# A minibinder against a Micromonospora peptidase inhibitor of family I36

The target was a family I36 peptidase inhibitor from Micromonospora, or possibly one domain of it: MANYLAEHPGGAAISDNEISYQNGTFIVTLRAPTGVLATADCPSGWYCFYELPNFGYPRGRLSSCGRQNLATWQWQDRVESAHYNLGSGSVWFYYYDMKLFAVGTGNRVRSDAAPYREWPNYVDRYCP

The starting design was a helical minibinder of 64 residues: DSEFYKELARELRRLIEEKGTIDPNLEAFLEALANGDSEAAVEALPGLSRAHKDDYDEVVERVA

Folding the sequences together gives this model.
Amino acid sequence: MANYLAEHPGGAAISDNEISYQNGTFIVTLRAPTGVLATADCPSGWYCFYELPNFGYPRGRLSSCGRQNLATWQWQDRVESAHYNLGSGSVWFYYYDMKLFAVGTGNRVRSDAAPYREWPNYVDRYCP
Amino acid sequence: DSEFYKELARELRRLIEEKGTIDPNLEAFLEALANGDSEAAVEALPGLSRAHKDDYDEVVERVA
Repeated sequence: MANYLAEHPGGAAISDNEISYQNGTFIVTLRAPTGVLATADCPSGWYCFYELPNFGYPRGRLSSCGRQNLATWQWQDRVESAHYNLGSGSVWFYYYDMKLFAVGTGNRVRSDAAPYREWPNYVDRYCP
Repeated sequence: DSEFYKELARELRRLIEEKGTIDPNLEAFLEALANGDSEAAVEALPGLSRAHKDDYDEVVERVA
């Protein structure tokens, strides 16, 4: 916890395992729940992205529409899997203006971002 | 737009030529940028070295 907060400033710990940025706009969960392995586990109402393939933690989550710069929270160049758990829409993962891959209600999980592991630095959520 | 991507390609080529690290994967990426071909640029990304990725990030910072 303390090391993560020091390396990624602007967060407020909301538990021993979760950090909130910008009053809950972006939330990091540091460790998977006990007994959870390789499971897409994004909470309902969010989309999530993970630092390891197969939904390996740490996990970041957002719900905002539109384009977001992952460097705002120092999550650029870290994404290796994703899970979309909102009732509508989709999100594209970008390297700058280059579309890499998407998840959404039509294809909710990307278990391995390869060949684009660690390439995303922006996301853009379409909210119908 | 296409002029922006052509400028990025020129600046990246200049930087890499100074370092002497040009390779066929980087050539493919540079050509895609110069042509405004986003799909080809995306297809070339996996073949770039980490050093070339870092150089492109630097060029984008300078030009933008």

The site on the target comprised the strand residues Tyr95, Met98, Lys99 and Leu100 and the loop residues Asp77, Tyr96, Asp97, Pro115, Tyr116, Glu118 and Trp119. All lower-numbered residues discussed here belong to the binder, which faced the site mainly with helices 3 and 4.

Every structure and every shift in binding came from computation, not measurement. Each mutant was built from, and compared with, the current lead, initially the starting design.

## Helix 4 and the target's paired tyrosines

The first mutant was Y56I/D57M. Binder Tyr56 had rested against target Tyr95, Tyr96 and Met98, while Asp57 had hydrogen-bonded to both tyrosines, close to the like charge of target Asp77. For this binder, the pair was predicted to hinder binding. Ile56 reached only Tyr95, and Met57 merely grazed Tyr96. The lost packing and hydrogen bonds probably outweighed any relief of charge repulsion.

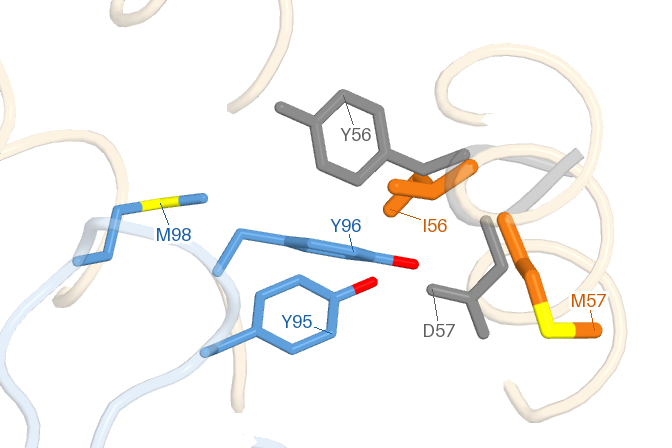
Y56I/D57M beside target Tyr95, Tyr96 and Met98, with old side chains gray, new ones orange and target residues blue. These views use one predicted model apiece and draw its polar contacts as dashes; the text follows the consensus of the predictions, so the two can differ.

Y56L/D57W replaced the same ring and hydrogen-bonding carboxylate with leucine and tryptophan. Computed against the current lead, the outcome was strongly negative for binding. No reliable bound arrangement emerged, so neither change could be blamed individually.

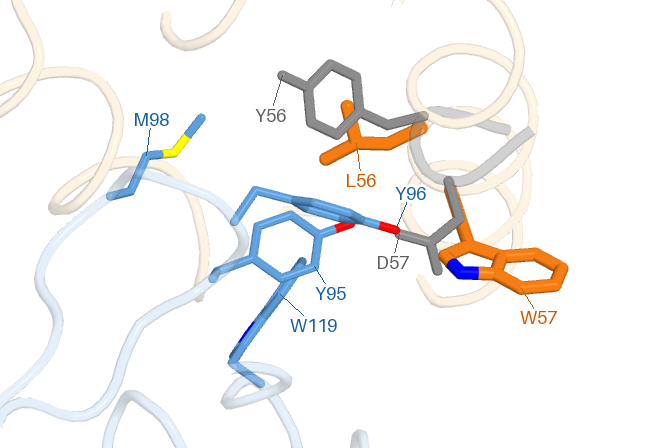
Y56L/D57W near target Tyr95, Tyr96, Met98 and Trp119.

R50W/D57V altered binder Arg50, which had formed a salt bridge with target Glu118, together with the tyrosine-binding Asp57. One would expect this mutant to bind the target far more weakly than the current lead. It could not be placed with confidence, perhaps because the new side chains could not reproduce those polar interactions.

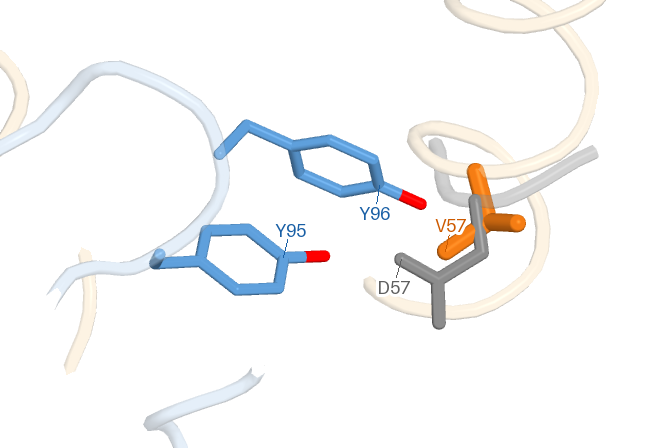
The D57V change beside target Tyr95 and Tyr96.

## Leucines around target Met98 and Trp119

L33W enlarged a residue in binder helix 2 that had only brushed target Met98. The change was expected to lower affinity sharply, and the binding geometry became uncertain. Since Leu33 had so little contact with the target, it may have served mainly in the binder's own packing.

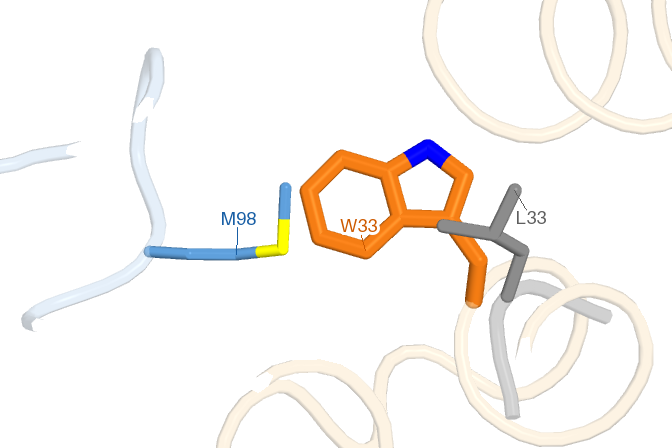
L33W near target Met98.

L45Y changed a helix 3 leucine nestled among target Tyr95, Met98, Tyr116 and Trp119. From the prediction, it would seem that this left affinity lower. The binder took up a different pose, with Tyr45 lying against target Asp97 and Met98 and hydrogen-bonding to the Asp97 backbone. The original pocket apparently suited leucine better than a long ring with a polar tip.

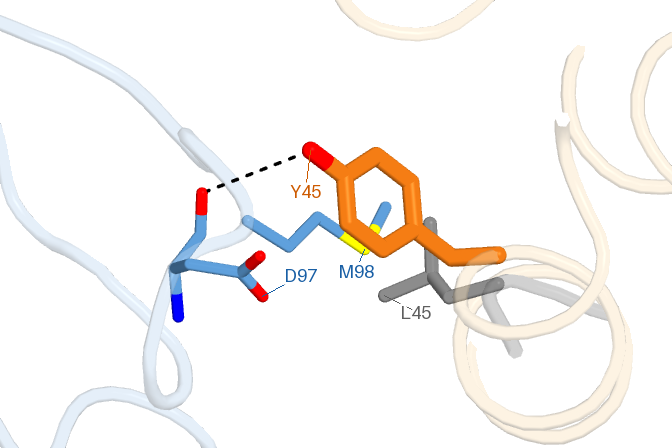
L45Y with target Asp97 and Met98, the old binder superimposed on the new pose.

In L48W, tryptophan replaced a binder loop leucine that had leaned on target Trp119. The mutant lost a great deal of predicted affinity. Trp48 still met Trp119, but binder Leu45 parted from target Met98 and Tyr116, suggesting that the added bulk disturbed the neighboring pocket.

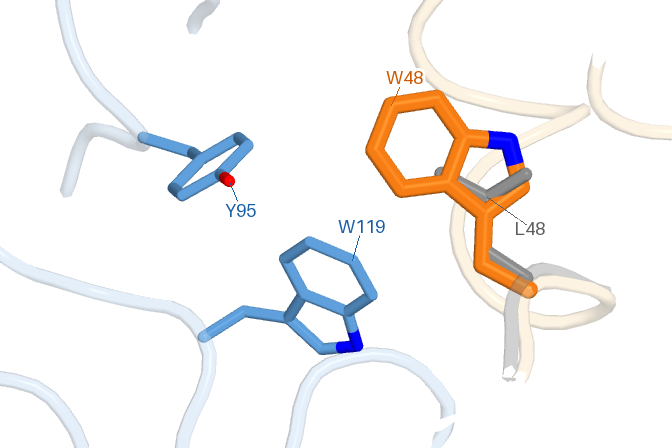
L48W beside target Tyr95 and Trp119.

L45M put a flexible, unbranched side chain in leucine's place among target Tyr95, Met98, Tyr116 and Trp119. For this binder, the change hindered modelled binding. Met45 kept all those partners and also reached target Leu100, as did binder Val42, but binder Phe29 lost touch with Met98. Leucine's compact shape may have mattered more than extra reach.

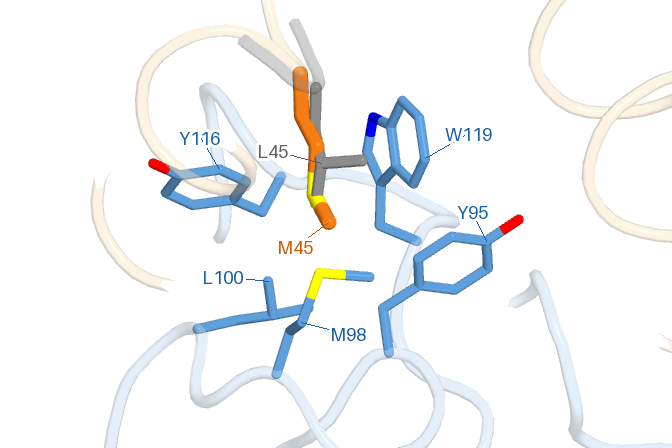
L45M among target Tyr95, Met98, Leu100, Tyr116 and Trp119.

## The face of helix 4 and its hydrophobic neighbors

K53A/V60A shortened two binder side chains. Lys53 had paired with target Asp77 and lain against Tyr95 and Trp119, and Val60 had touched target Tyr96. Relative to the current lead, still the starting design, the computed outcome was strongly negative. No dependable complex was found. Alanine presumably offered too little to replace these contacts, although the two changes could not be separated.

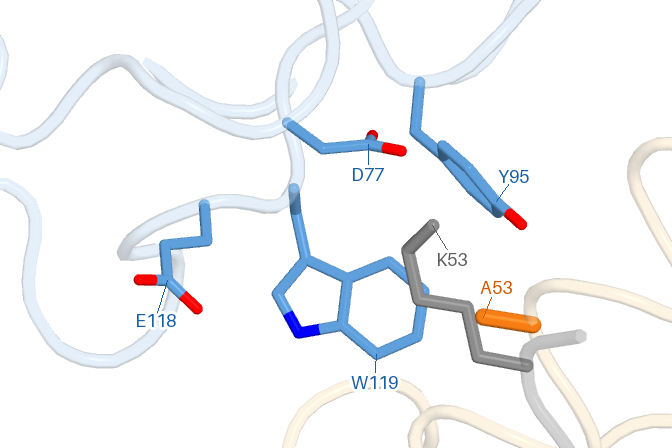
The K53A change near target Asp77, Tyr95, Glu118 and Trp119.

Y56D/V60A combined the same shortening beside target Tyr96 with a carboxylate in place of the ring that had spanned Tyr95, Tyr96 and Met98. One would expect this mutant to bind much more weakly than the current lead. Its position on the target was unresolved. Burying a charge against that largely nonpolar surface would probably have been costly.

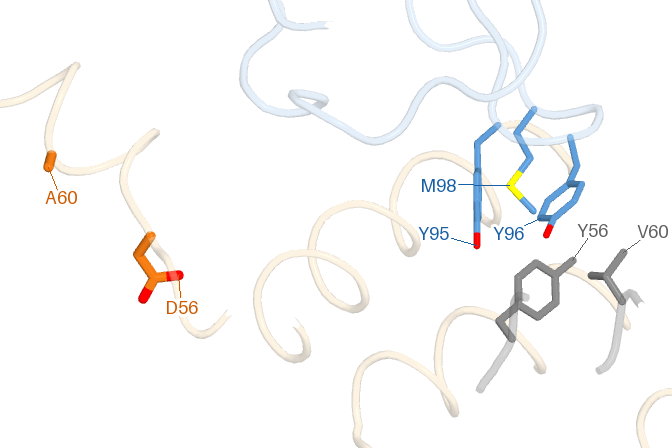
Y56D/V60A laid onto the earlier design's pose, with target Tyr95, Tyr96 and Met98.

Y56L changed only the ring that had contacted target Tyr95, Tyr96 and Met98. This was expected to lower affinity greatly. Leu56 retained just Tyr95, and binder Lys53 lost its contact with that residue. New packing of binder Asp57 on Tyr95 and a hydrogen bond from binder Glu61 to Tyr96 did not compensate. Position 56 therefore seemed to need the breadth of a ring as well as hydrophobicity.

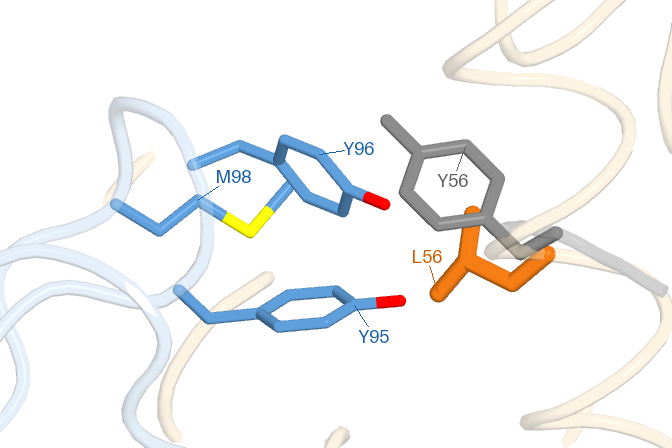
Y56L beside target Tyr95, Tyr96 and Met98.

L45F/Y56M altered two binder residues that had shared target Tyr95 and Met98, with Leu45 also touching Tyr116 and Trp119, and Tyr56 touching Tyr96. It would seem that the pair left predicted affinity far lower. No trustworthy pose resulted. A ring may have crowded position 45 while another was missed at 56.

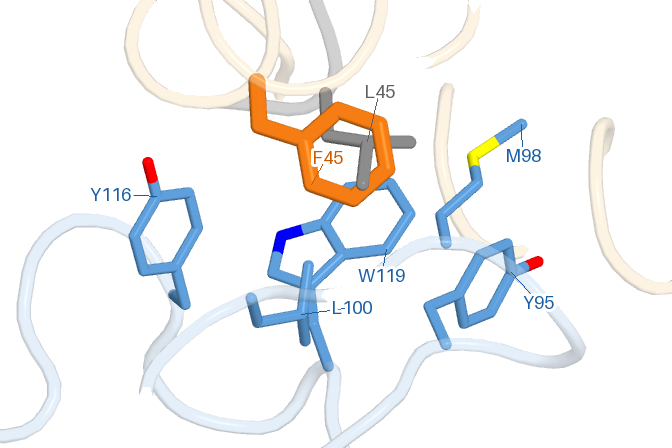
The L45F change among target Tyr95, Met98, Leu100, Tyr116 and Trp119.

L33G removed the helix 2 side chain that had scarcely reached target Met98. The mutant lost much of its computed affinity and had no well-defined placement. Glycine tends to destabilize helices and leave cavities. With tryptophan also disfavored, Leu33 plausibly supported the binder's fold through a close fit.

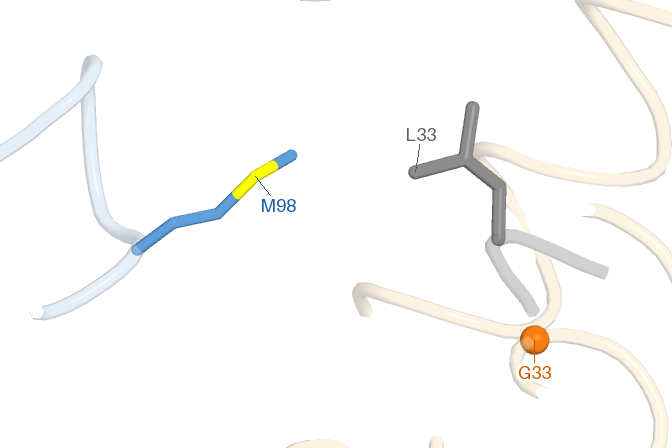
L33G near target Met98.

## Helices 3 and 4 against the target's loops

V42A trimmed a binder valine that had packed against target Met98 and Tyr116 and hydrogen-bonded to Tyr116 through its backbone. For this binder, the change was predicted to help binding, and the mutant became the current lead. Ala42 kept the hydrogen bond but gave up the packing, so the contacts did not explain the gain. Alanine's greater preference for helices may have contributed.

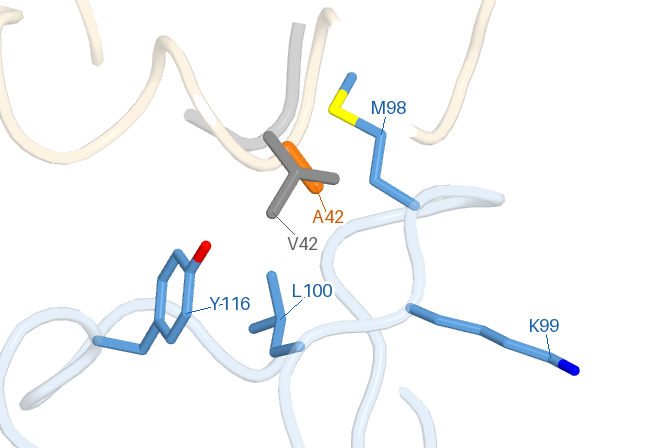
V42A with target Met98, Lys99, Leu100 and Tyr116.

K53P, made with Ala42 in place, replaced the lysine that had bridged to target Asp77 and rested on Tyr95 and Trp119. Computed against the current lead, the result was strongly negative for binding, and no convincing complex remained. Proline could not supply the salt bridge and probably also distorted helix 4.

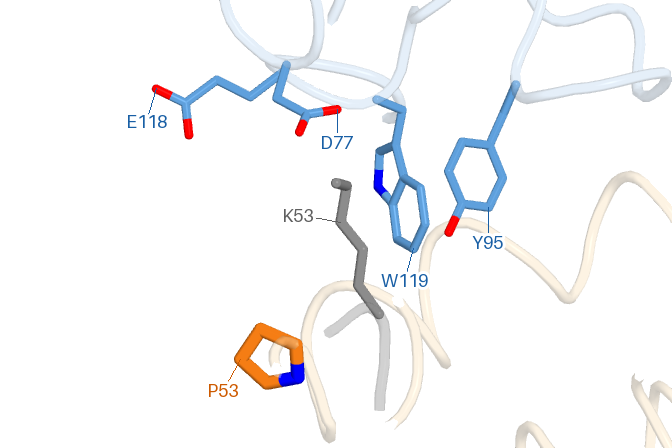
K53P laid onto the earlier design's pose, with target Asp77, Tyr95, Glu118 and Trp119.

S38L/Y56F changed binder Ser38, which had only skimmed target Asp97 and Met98, and removed the hydroxyl from the ring lying against Tyr95, Tyr96 and Met98. One would expect this mutant to bind more tightly than the current lead, and both changes were carried forward alongside V42A. Leu38 settled against Asp97 and Met98, and Phe56 kept all of tyrosine's partners, although the salt bridge from binder Arg50 to target Glu118 disappeared. Better coverage of Met98 with the ring preserved was a plausible reason, but neither change was tested alone.

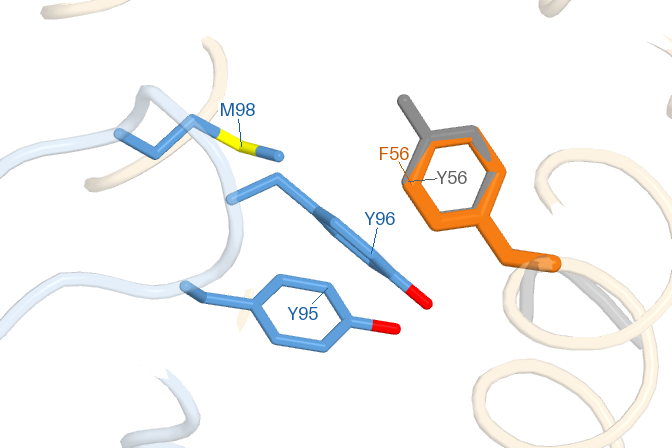
The Y56F change beside target Tyr95, Tyr96 and Met98.

## The periphery and the charged residues

I22Y/E43D altered a binder loop isoleucine with no persistent target contact and a helix 3 glutamate that had just grazed target Tyr116. The pair was expected to leave affinity essentially intact and was not retained. Tyr22 made no lasting contact and Asp43 remained marginal, which probably explained the indifference.

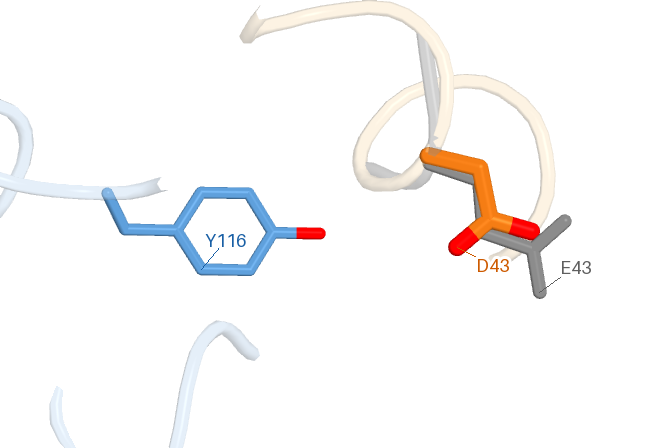
The E43D change near target Tyr116.

K53I/D57K moved the lysine one turn along binder helix 4. Lys53 had engaged target Asp77, Tyr95 and Trp119, while Asp57, near Asp77, had hydrogen-bonded to Tyr95 and Tyr96 and packed against Tyr95. It would seem that the exchange left modelled affinity lower. Lys57 took over the salt bridge, hydrogen-bonded to the backbone of target Glu118 and, like Ile53, touched Trp119. Binder Phe4 and Tyr5 gained packing, but Phe29 lost target Met98, and Leu45 lost both Tyr95 and Met98. The relocated charge pair apparently came at the expense of the hydrophobic center and the hydrogen bonds to the tyrosines.

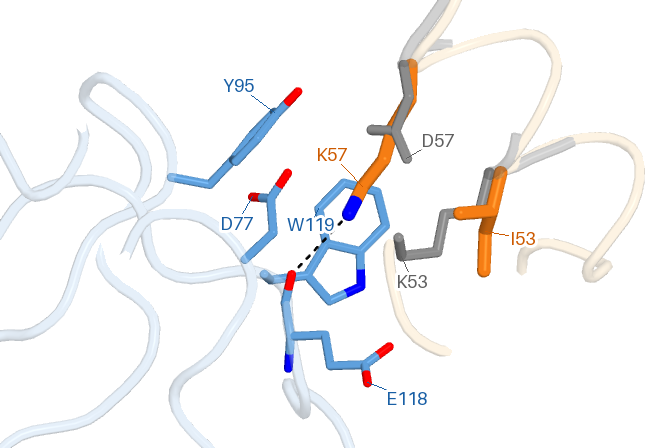
K53I/D57K with target Asp77, Tyr95, Glu118 and Trp119, the old binder superimposed on the new pose.

R14K/G36A changed binder residues in helix 1 and a loop, neither in sustained contact with the target. The mutant roughly kept its predicted affinity, and the current lead stood. Neither new side chain engaged the target steadily. Binder Ala42 met target Met98 and the Arg50 salt bridge to Glu118 returned, with no evident benefit.

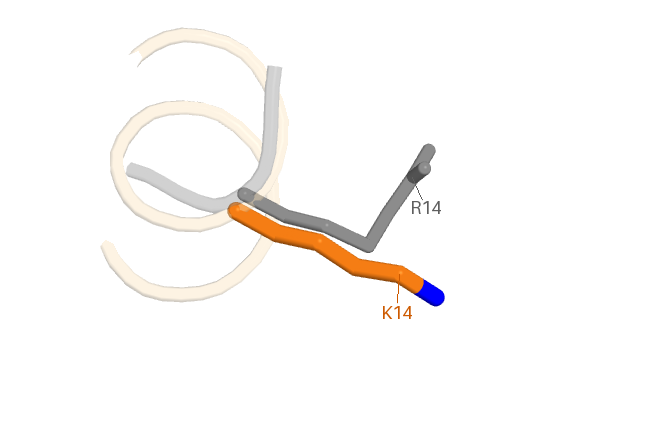
R14K, with no target residue close enough to be drawn.

## The interface as a whole

The best design, S38L/V42A/Y56F, had a confidently modelled interface and was predicted to bind better than the starting design. Its sequence was: DSEFYKELARELRRLIEEKGTIDPNLEAFLEALANGDLEAAAEALPGLSRAHKDDFDEVVERVA

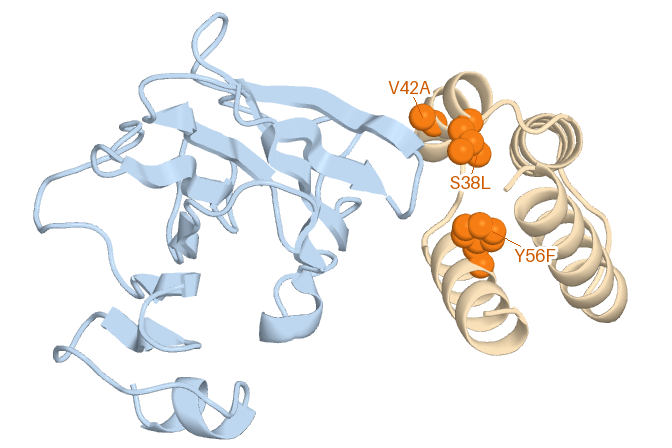
The final complex, with the target pale blue, the binder pale orange and the side chains that differ from the start as orange spheres.

The predictions favored a closely fitted nonpolar surface over target Tyr95, Tyr96, Met98, Tyr116 and Trp119. On the binder, this meant leucines at 45 and 48, an aromatic ring at 56, and alanine in preference to valine at 42. Leucine at 38 was favored in combination with phenylalanine at 56, and Leu33 appeared to support the interface from behind.

Along helix 4, the predictions favored keeping Lys53 opposite target Asp77, Asp57 hydrogen-bonded to the paired tyrosines, and Val60 against Tyr96, although most of that evidence came from double mutants. The Arg50 salt bridge seemed dispensable, and the paired changes at 22 and 43, and at 14 and 36, mattered little.

The changes to avoid, by these predictions, were longer or bulkier side chains at 45 and 48, a nonaromatic residue at 56, drastic changes of size at 33, and proline at 53.